# Designing a minibinder for holo-[acyl-carrier-protein] synthase

The target is holo-[acyl-carrier-protein] synthase from Gammaproteobacteria.

Target sequence: MMPTGTGIDIVEVERIKTILAQKNGPRFMQKILHASEISECQSYSNQAAYVAKRFAVKEAMAKALGTGIGTQLAFTDMYVEHDALGKPELKFTQDCTQRLNLQDKHVLLSIADEAAYAVAHVMLFAK

Starting binder sequence: MASRRERERREEDVEFLLLFLGLNYGVSSRRVRAIVRKEPNAGFDELFDVVIRDYWRRFFRRRR

Every structure and binding outcome described here is predicted by computation rather than measured.

## The surface around target E59 and I69

Step 1 replaces Y with Q at position 25, in the binder's helix 1. The tyrosine lies against target E59 and forms a hydrogen bond with it. Predicted binding is much weaker. Glutamine makes no stable contact, and binder L23 loses its backbone hydrogen bond to target R15. Although glutamine can donate hydrogen bonds, it probably lacks the reach and rigidity of the tyrosine ring.

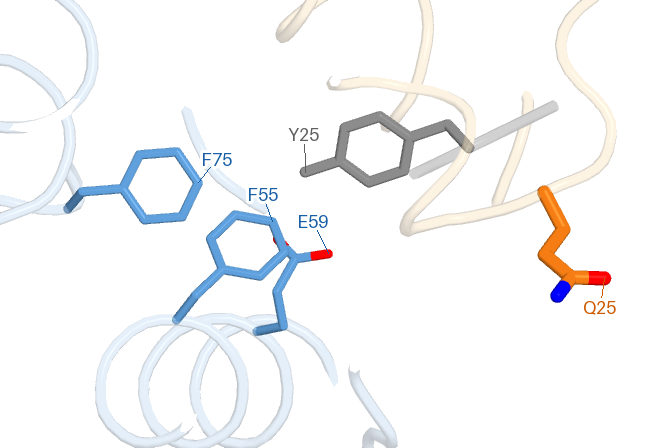
Y to Q at position 25 beside target F55, E59 and F75, with the old side chain in gray, the new one in orange and target residues in blue. Throughout, dashed lines are the polar contacts of just the one model drawn; some don't hold up in repeat predictions, and the text doesn't count them.

Step 2 changes I to W at position 52, in helix 3, where isoleucine touches target I69. The design ranks far lower than the parent sequence, the best design so far. The binder can no longer be placed reliably, so its new contacts are unknown. Tryptophan may be too bulky for this space.

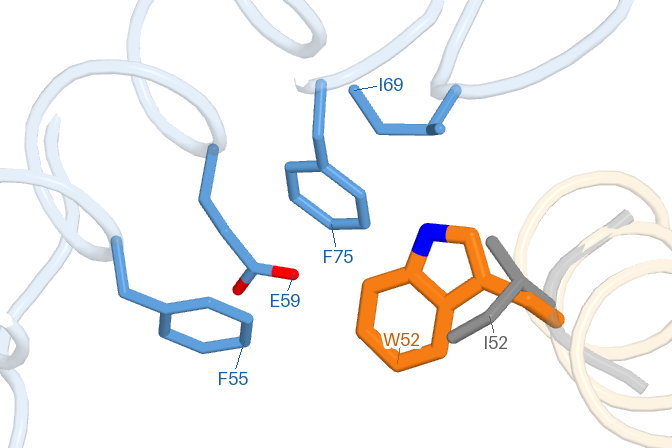
I to W at position 52, with target F55, E59, I69 and F75.

Step 3 replaces W with S at position 56. This helix 3 tryptophan spreads across target E59, A62, K63, G68 and I69. The modelled interface deteriorates sharply. Serine still meets G68 and I69 and forms a hydrogen bond to the I69 backbone, but it loses the helical residues E59, A62 and K63. The new bond apparently cannot make up for the surface the large ring covered.

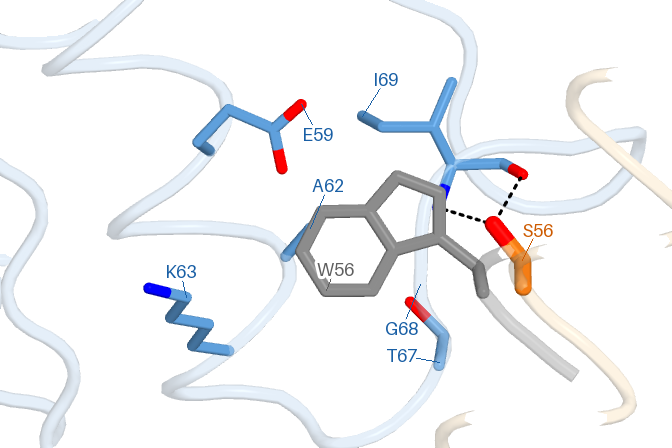
W to S at position 56, with target E59, A62, K63, T67, G68 and I69.

Step 4 changes F to D at position 60, further along helix 3, where phenylalanine rests on the target loop of G66, T67 and G68. The ranking is about the same, and the parent sequence is retained. Aspartate has no lasting contact with the target, which suggests that the ring's contacts here contribute little.

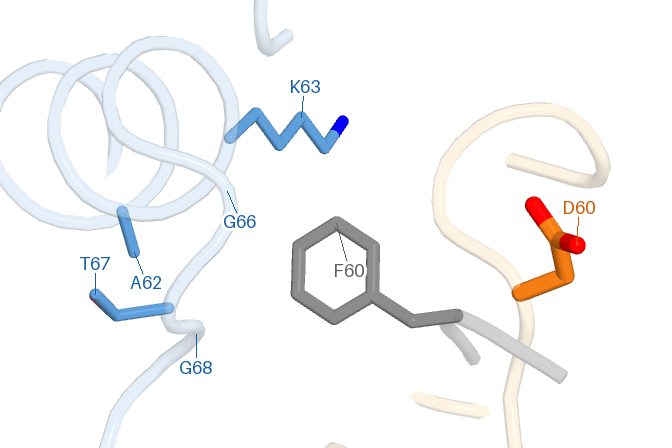
F to D at position 60, with target A62, K63 and the G66–G68 loop.

## The patch around target I19 and F28

Step 5 replaces F with R at position 16, in helix 1. The phenylalanine touches target I19, Q22, N24 and F28. Predicted binding is far weaker. Arginine keeps only Q22, while binder L19 and L23 lose contact with target Q22 and T18, respectively. A long, charged side chain probably fits poorly beside the nonpolar I19 and F28.

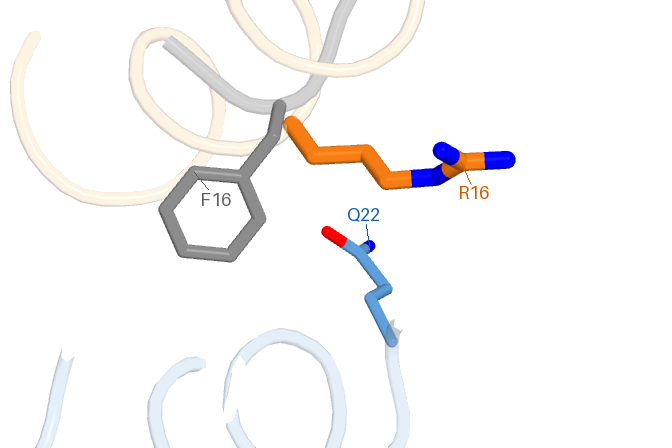
F to R at position 16 near target Q22, with the old binder laid onto the new pose.

Step 6 changes F to G at position 16, removing the same ring from target I19, Q22, N24 and F28. The design ranks higher and becomes the parent sequence. Glycine only grazes Q22, N24 and F28, but binder L17 now reaches target F28. Binder E12 gains a backbone hydrogen bond to target N24, while binder D13 loses its bond to that residue. Removing bulk may let helix 1 settle differently against the target. If so, arginine's problem lies in what it adds, since the ring itself is dispensable.

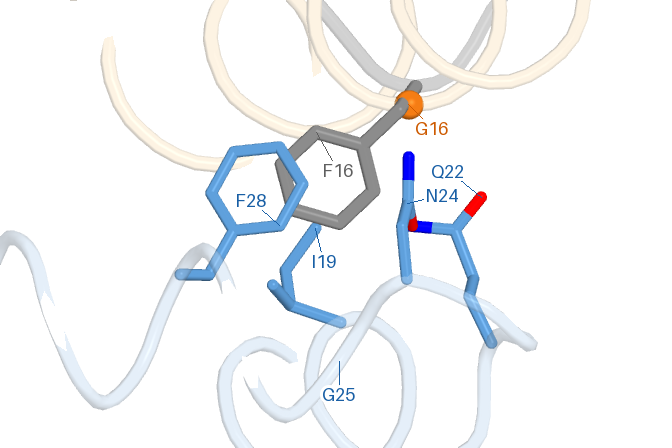
F to G at position 16, with target I19, Q22, N24, G25 and F28.

Step 7 replaces F with Y at position 48, where helix 3 meets target F28, K31 and F75. The design ranks far lower. Tyrosine touches the same residues, so its own contacts do not explain the result. Elsewhere, binder L19 and F20 lose target I19 and I32, respectively. The added hydroxyl may be hard to accommodate in a snug, largely nonpolar site.

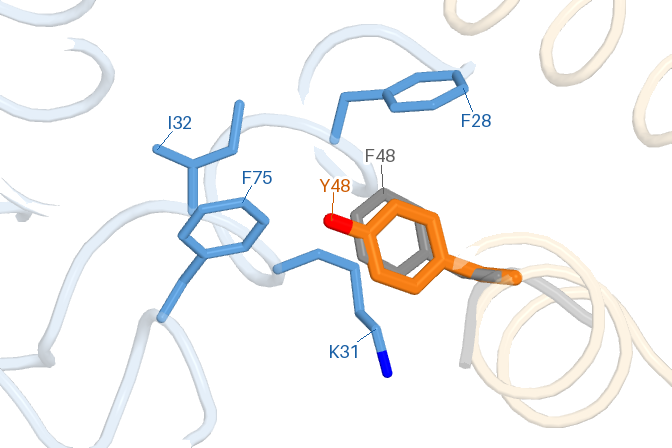
F to Y at position 48, with target F28, K31, I32 and F75.

Step 8 changes N to L at position 24 of the binder, a helix 1 asparagine that touches target F55. Predicted binding is stronger, and this replacement joins G16 in the parent sequence. Leucine keeps F55 and also reaches target I16 and I19. These residues offer a hydrophobic surface, which likely suits a hydrocarbon side chain better than a polar amide.

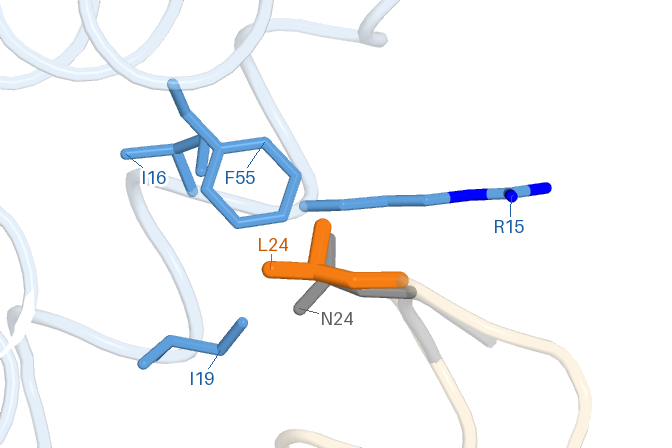
N to L at binder position 24, with target R15, I16, I19 and F55.

Step 9 replaces L with A at position 17, the helix 1 leucine that now contacts target F28. The modelled interface deteriorates markedly. Alanine has no persistent contact, and binder F20 loses target I32. Binder L24 picks up F28, apparently without compensating. The result supports the idea that L17 helps hold this patch once position 16 is glycine.

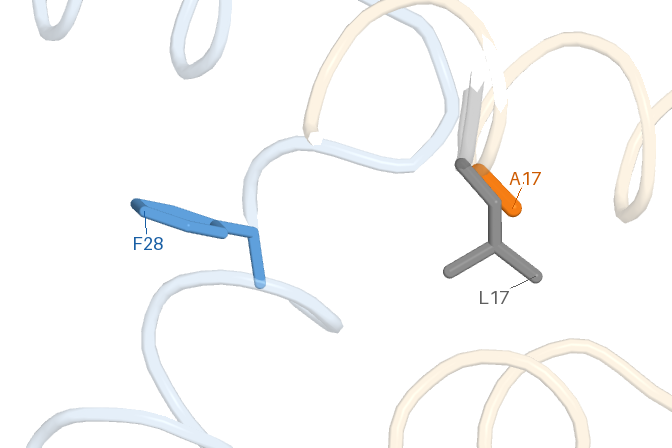
L to A at position 17, with target F28.

## Contacts with target F75 and the nearby loops

Step 10 changes I to L at position 52, the binder's contact with target I69. Predicted binding is essentially unchanged, so isoleucine stays. Leucine touches target F75 instead of I69, and binder F20 shifts from target I32 to F55. A side chain of the same size seems able to trade one hydrophobic partner for another.

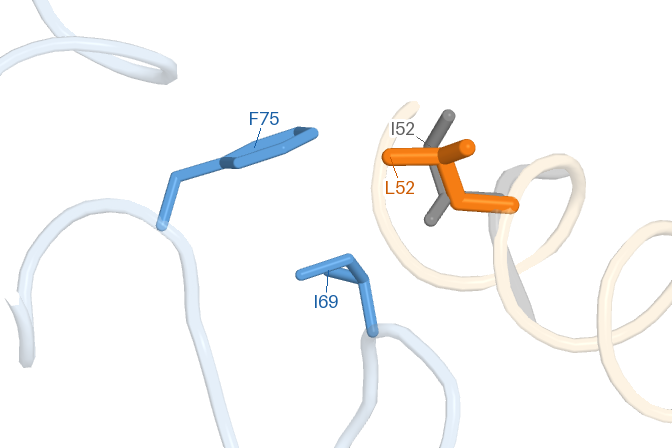
I to L at position 52, with target I69 and F75.

Step 11 replaces F with I at position 48, taking the ring away from target F28, K31 and F75. The design falls far below the parent sequence in rank. Isoleucine keeps F28 and K31 but misses F75, and binder L17 loses target F28. Hydrophobicity alone appears insufficient, perhaps because the shorter, branched side chain cannot span the site.

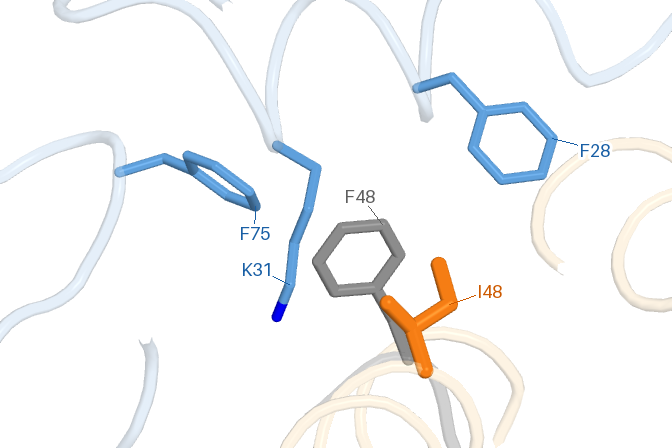
F to I at position 48, with target F28, K31 and F75.

Step 12 changes D to Y at position 13, in helix 1, where aspartate now only brushes target N24. The design ranks about level with the parent sequence and is not carried forward. Tyrosine lies against target N24 and R27 and forms a hydrogen bond with R27. These added contacts bring no clear predicted gain, possibly because polar groups at the edge of an interface are already well served by water.

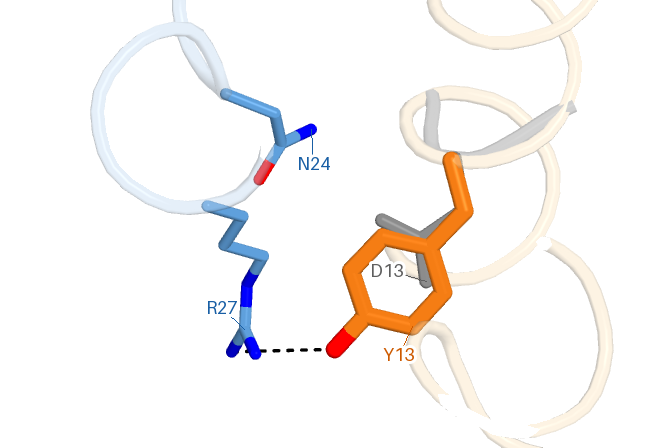
D to Y at position 13, with target N24 and R27.

Step 13 replaces W with R at position 56, the tryptophan covering target E59, A62, K63, G68 and I69. Predicted binding is much weaker. Arginine touches only target T67 and G68 and makes no salt bridge with E59. Binder R53 and F59 also lose target G70 and K63, respectively. Together with the serine result, this suggests that the site needs a broad, mostly nonpolar ring, and that length is no substitute.

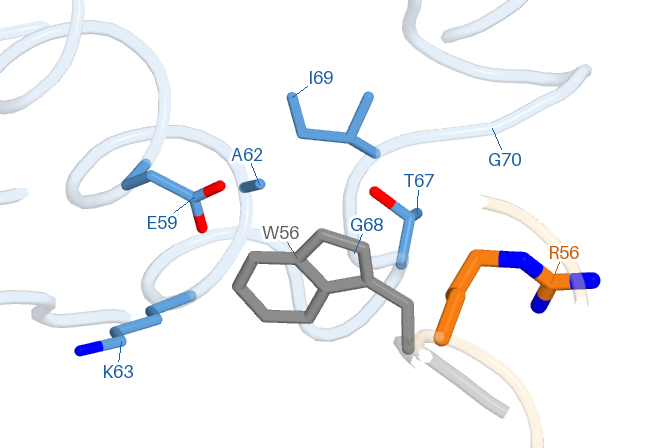
W to R at position 56, with target E59, A62, K63 and the T67–G70 loop.

## The hydrophobic center and its rim

Step 14 changes L to S at binder position 24, where leucine touches target I16, I19 and F55. The modelled interface deteriorates greatly. Serine retains only F55, as asparagine did. Both polar residues fare worse than leucine, which points to nonpolar contact with I16 and I19 as the source of its advantage.

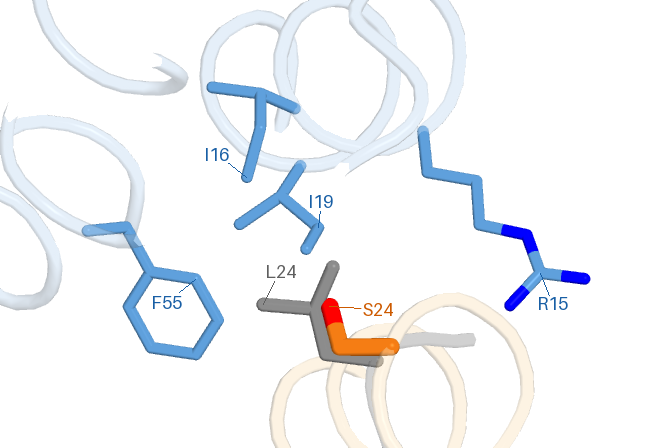
L to S at binder position 24, with target R15, I16, I19 and F55.

Step 15 replaces F with L at position 48, again at the site formed by target F28, K31 and F75. The design ranks far lower. Like isoleucine, leucine keeps F28 and K31 but not F75, and binder L17 again loses target F28. Since tyrosine reaches F75 and still fares badly, the site seems to require both an aromatic ring and a nonpolar tip.

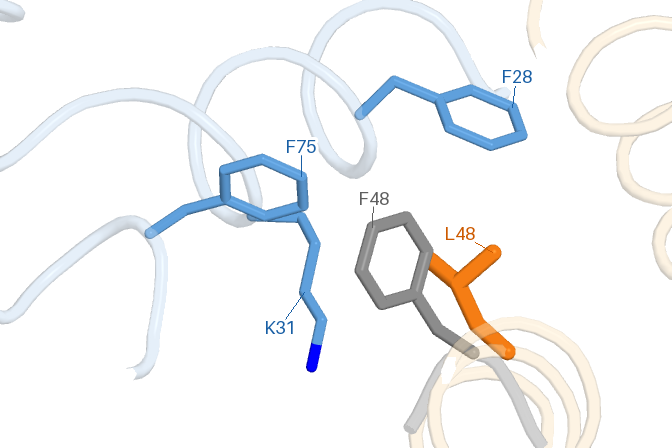
F to L at position 48, with target F28, K31 and F75.

Step 16 changes F to M at position 59, a helix 3 residue resting against target K63. The ranking hardly moves, and phenylalanine stays. Methionine makes only faint contact with K63. As at position 60, a ring near this end of the helix appears to matter little.

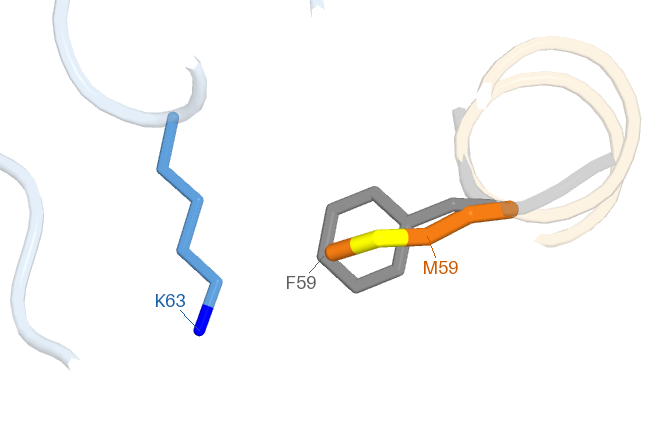
F to M at position 59, with target K63.

Step 17 replaces I with V at position 52, next to target I69. Predicted binding is about the same, and the parent sequence stands. Valine keeps the I69 contact, although binder R53 loses target G70. The position seems to accept a range of modest aliphatic side chains, in contrast to the much larger tryptophan.

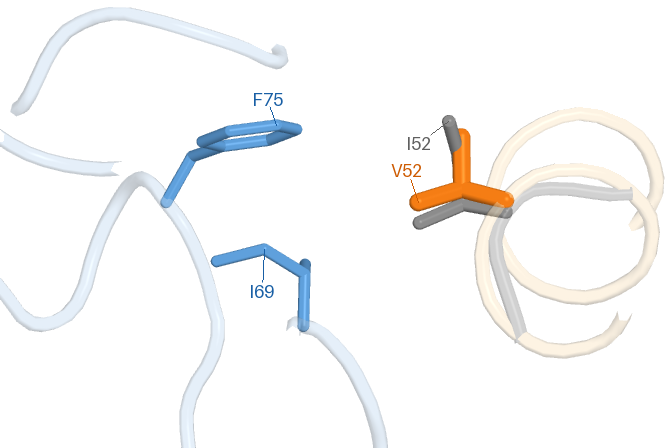
I to V at position 52, with target I69 and F75.

Step 18 changes F to Q at position 20, in helix 1, where the ring touches target I19, F28 and I32. The design ranks lower. Glutamine keeps I19 and F28 but loses I32, while binder L17 and L24 lose target F28 and I16, respectively. A polar amide among these nonpolar residues probably loosens the surrounding cluster.

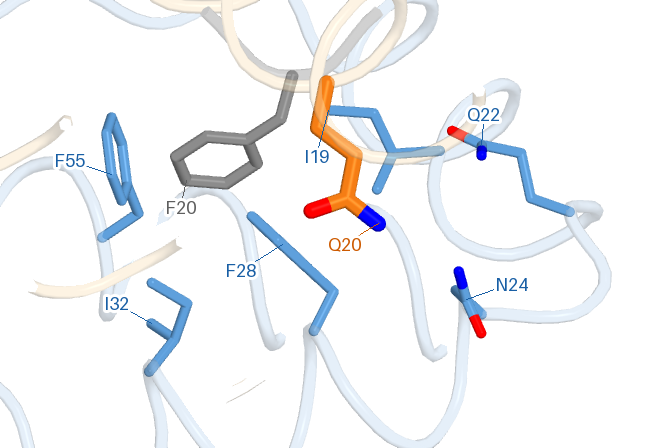
F to Q at position 20, with target I19, Q22, N24, F28, I32 and F55.

## What the target wants from a binder

The best design carries F to G at position 16 and N to L at position 24. It ranks far higher than the starting design, and its interface is predicted with confidence.

Final binder sequence: MASRRERERREEDVEGLLLFLGLLYGVSSRRVRAIVRKEPNAGFDELFDVVIRDYWRRFFRRRR

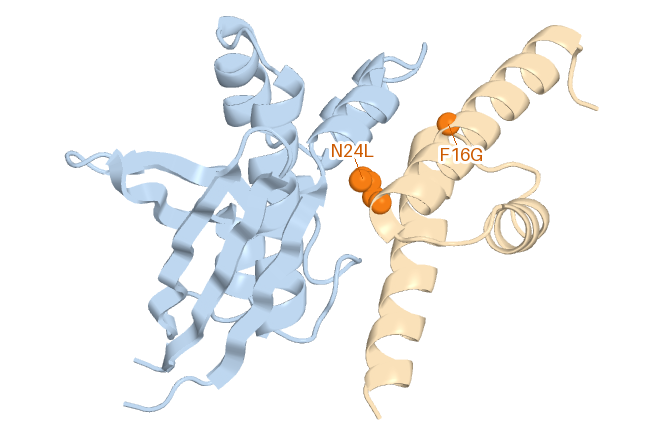
The whole final complex, with the target in pale blue, the binder in pale orange and the side chains that differ from the start as orange spheres.

On helix 1, the predictions favor hydrophobic side chains: binder L17 against target F28, binder F20 against target I19, F28 and I32, and binder L24 against target I16, I19 and F55. Position 16 does best with glycine among the residues tried, and binder Y25 supplies both a ring and a hydrogen bond to target E59.

On helix 3, they favor phenylalanine at position 48, spanning target F28, K31 and F75, and tryptophan at position 56, bridging the target's E59–K63 stretch and its G68–I69 loop. Position 52 accepts isoleucine, leucine or valine. Positions 13, 59 and 60 each tolerate the replacement tried, so they appear less demanding.

The predictions disfavor polar residues at positions 20 and 24, arginine at 16, alanine at 17 and tryptophan at 52. They also count against giving up the rings at 25, 48 and 56, or adding a hydroxyl at 48. In these models, matching the size and shape of the target's nonpolar surfaces matters more than adding contacts at the rim.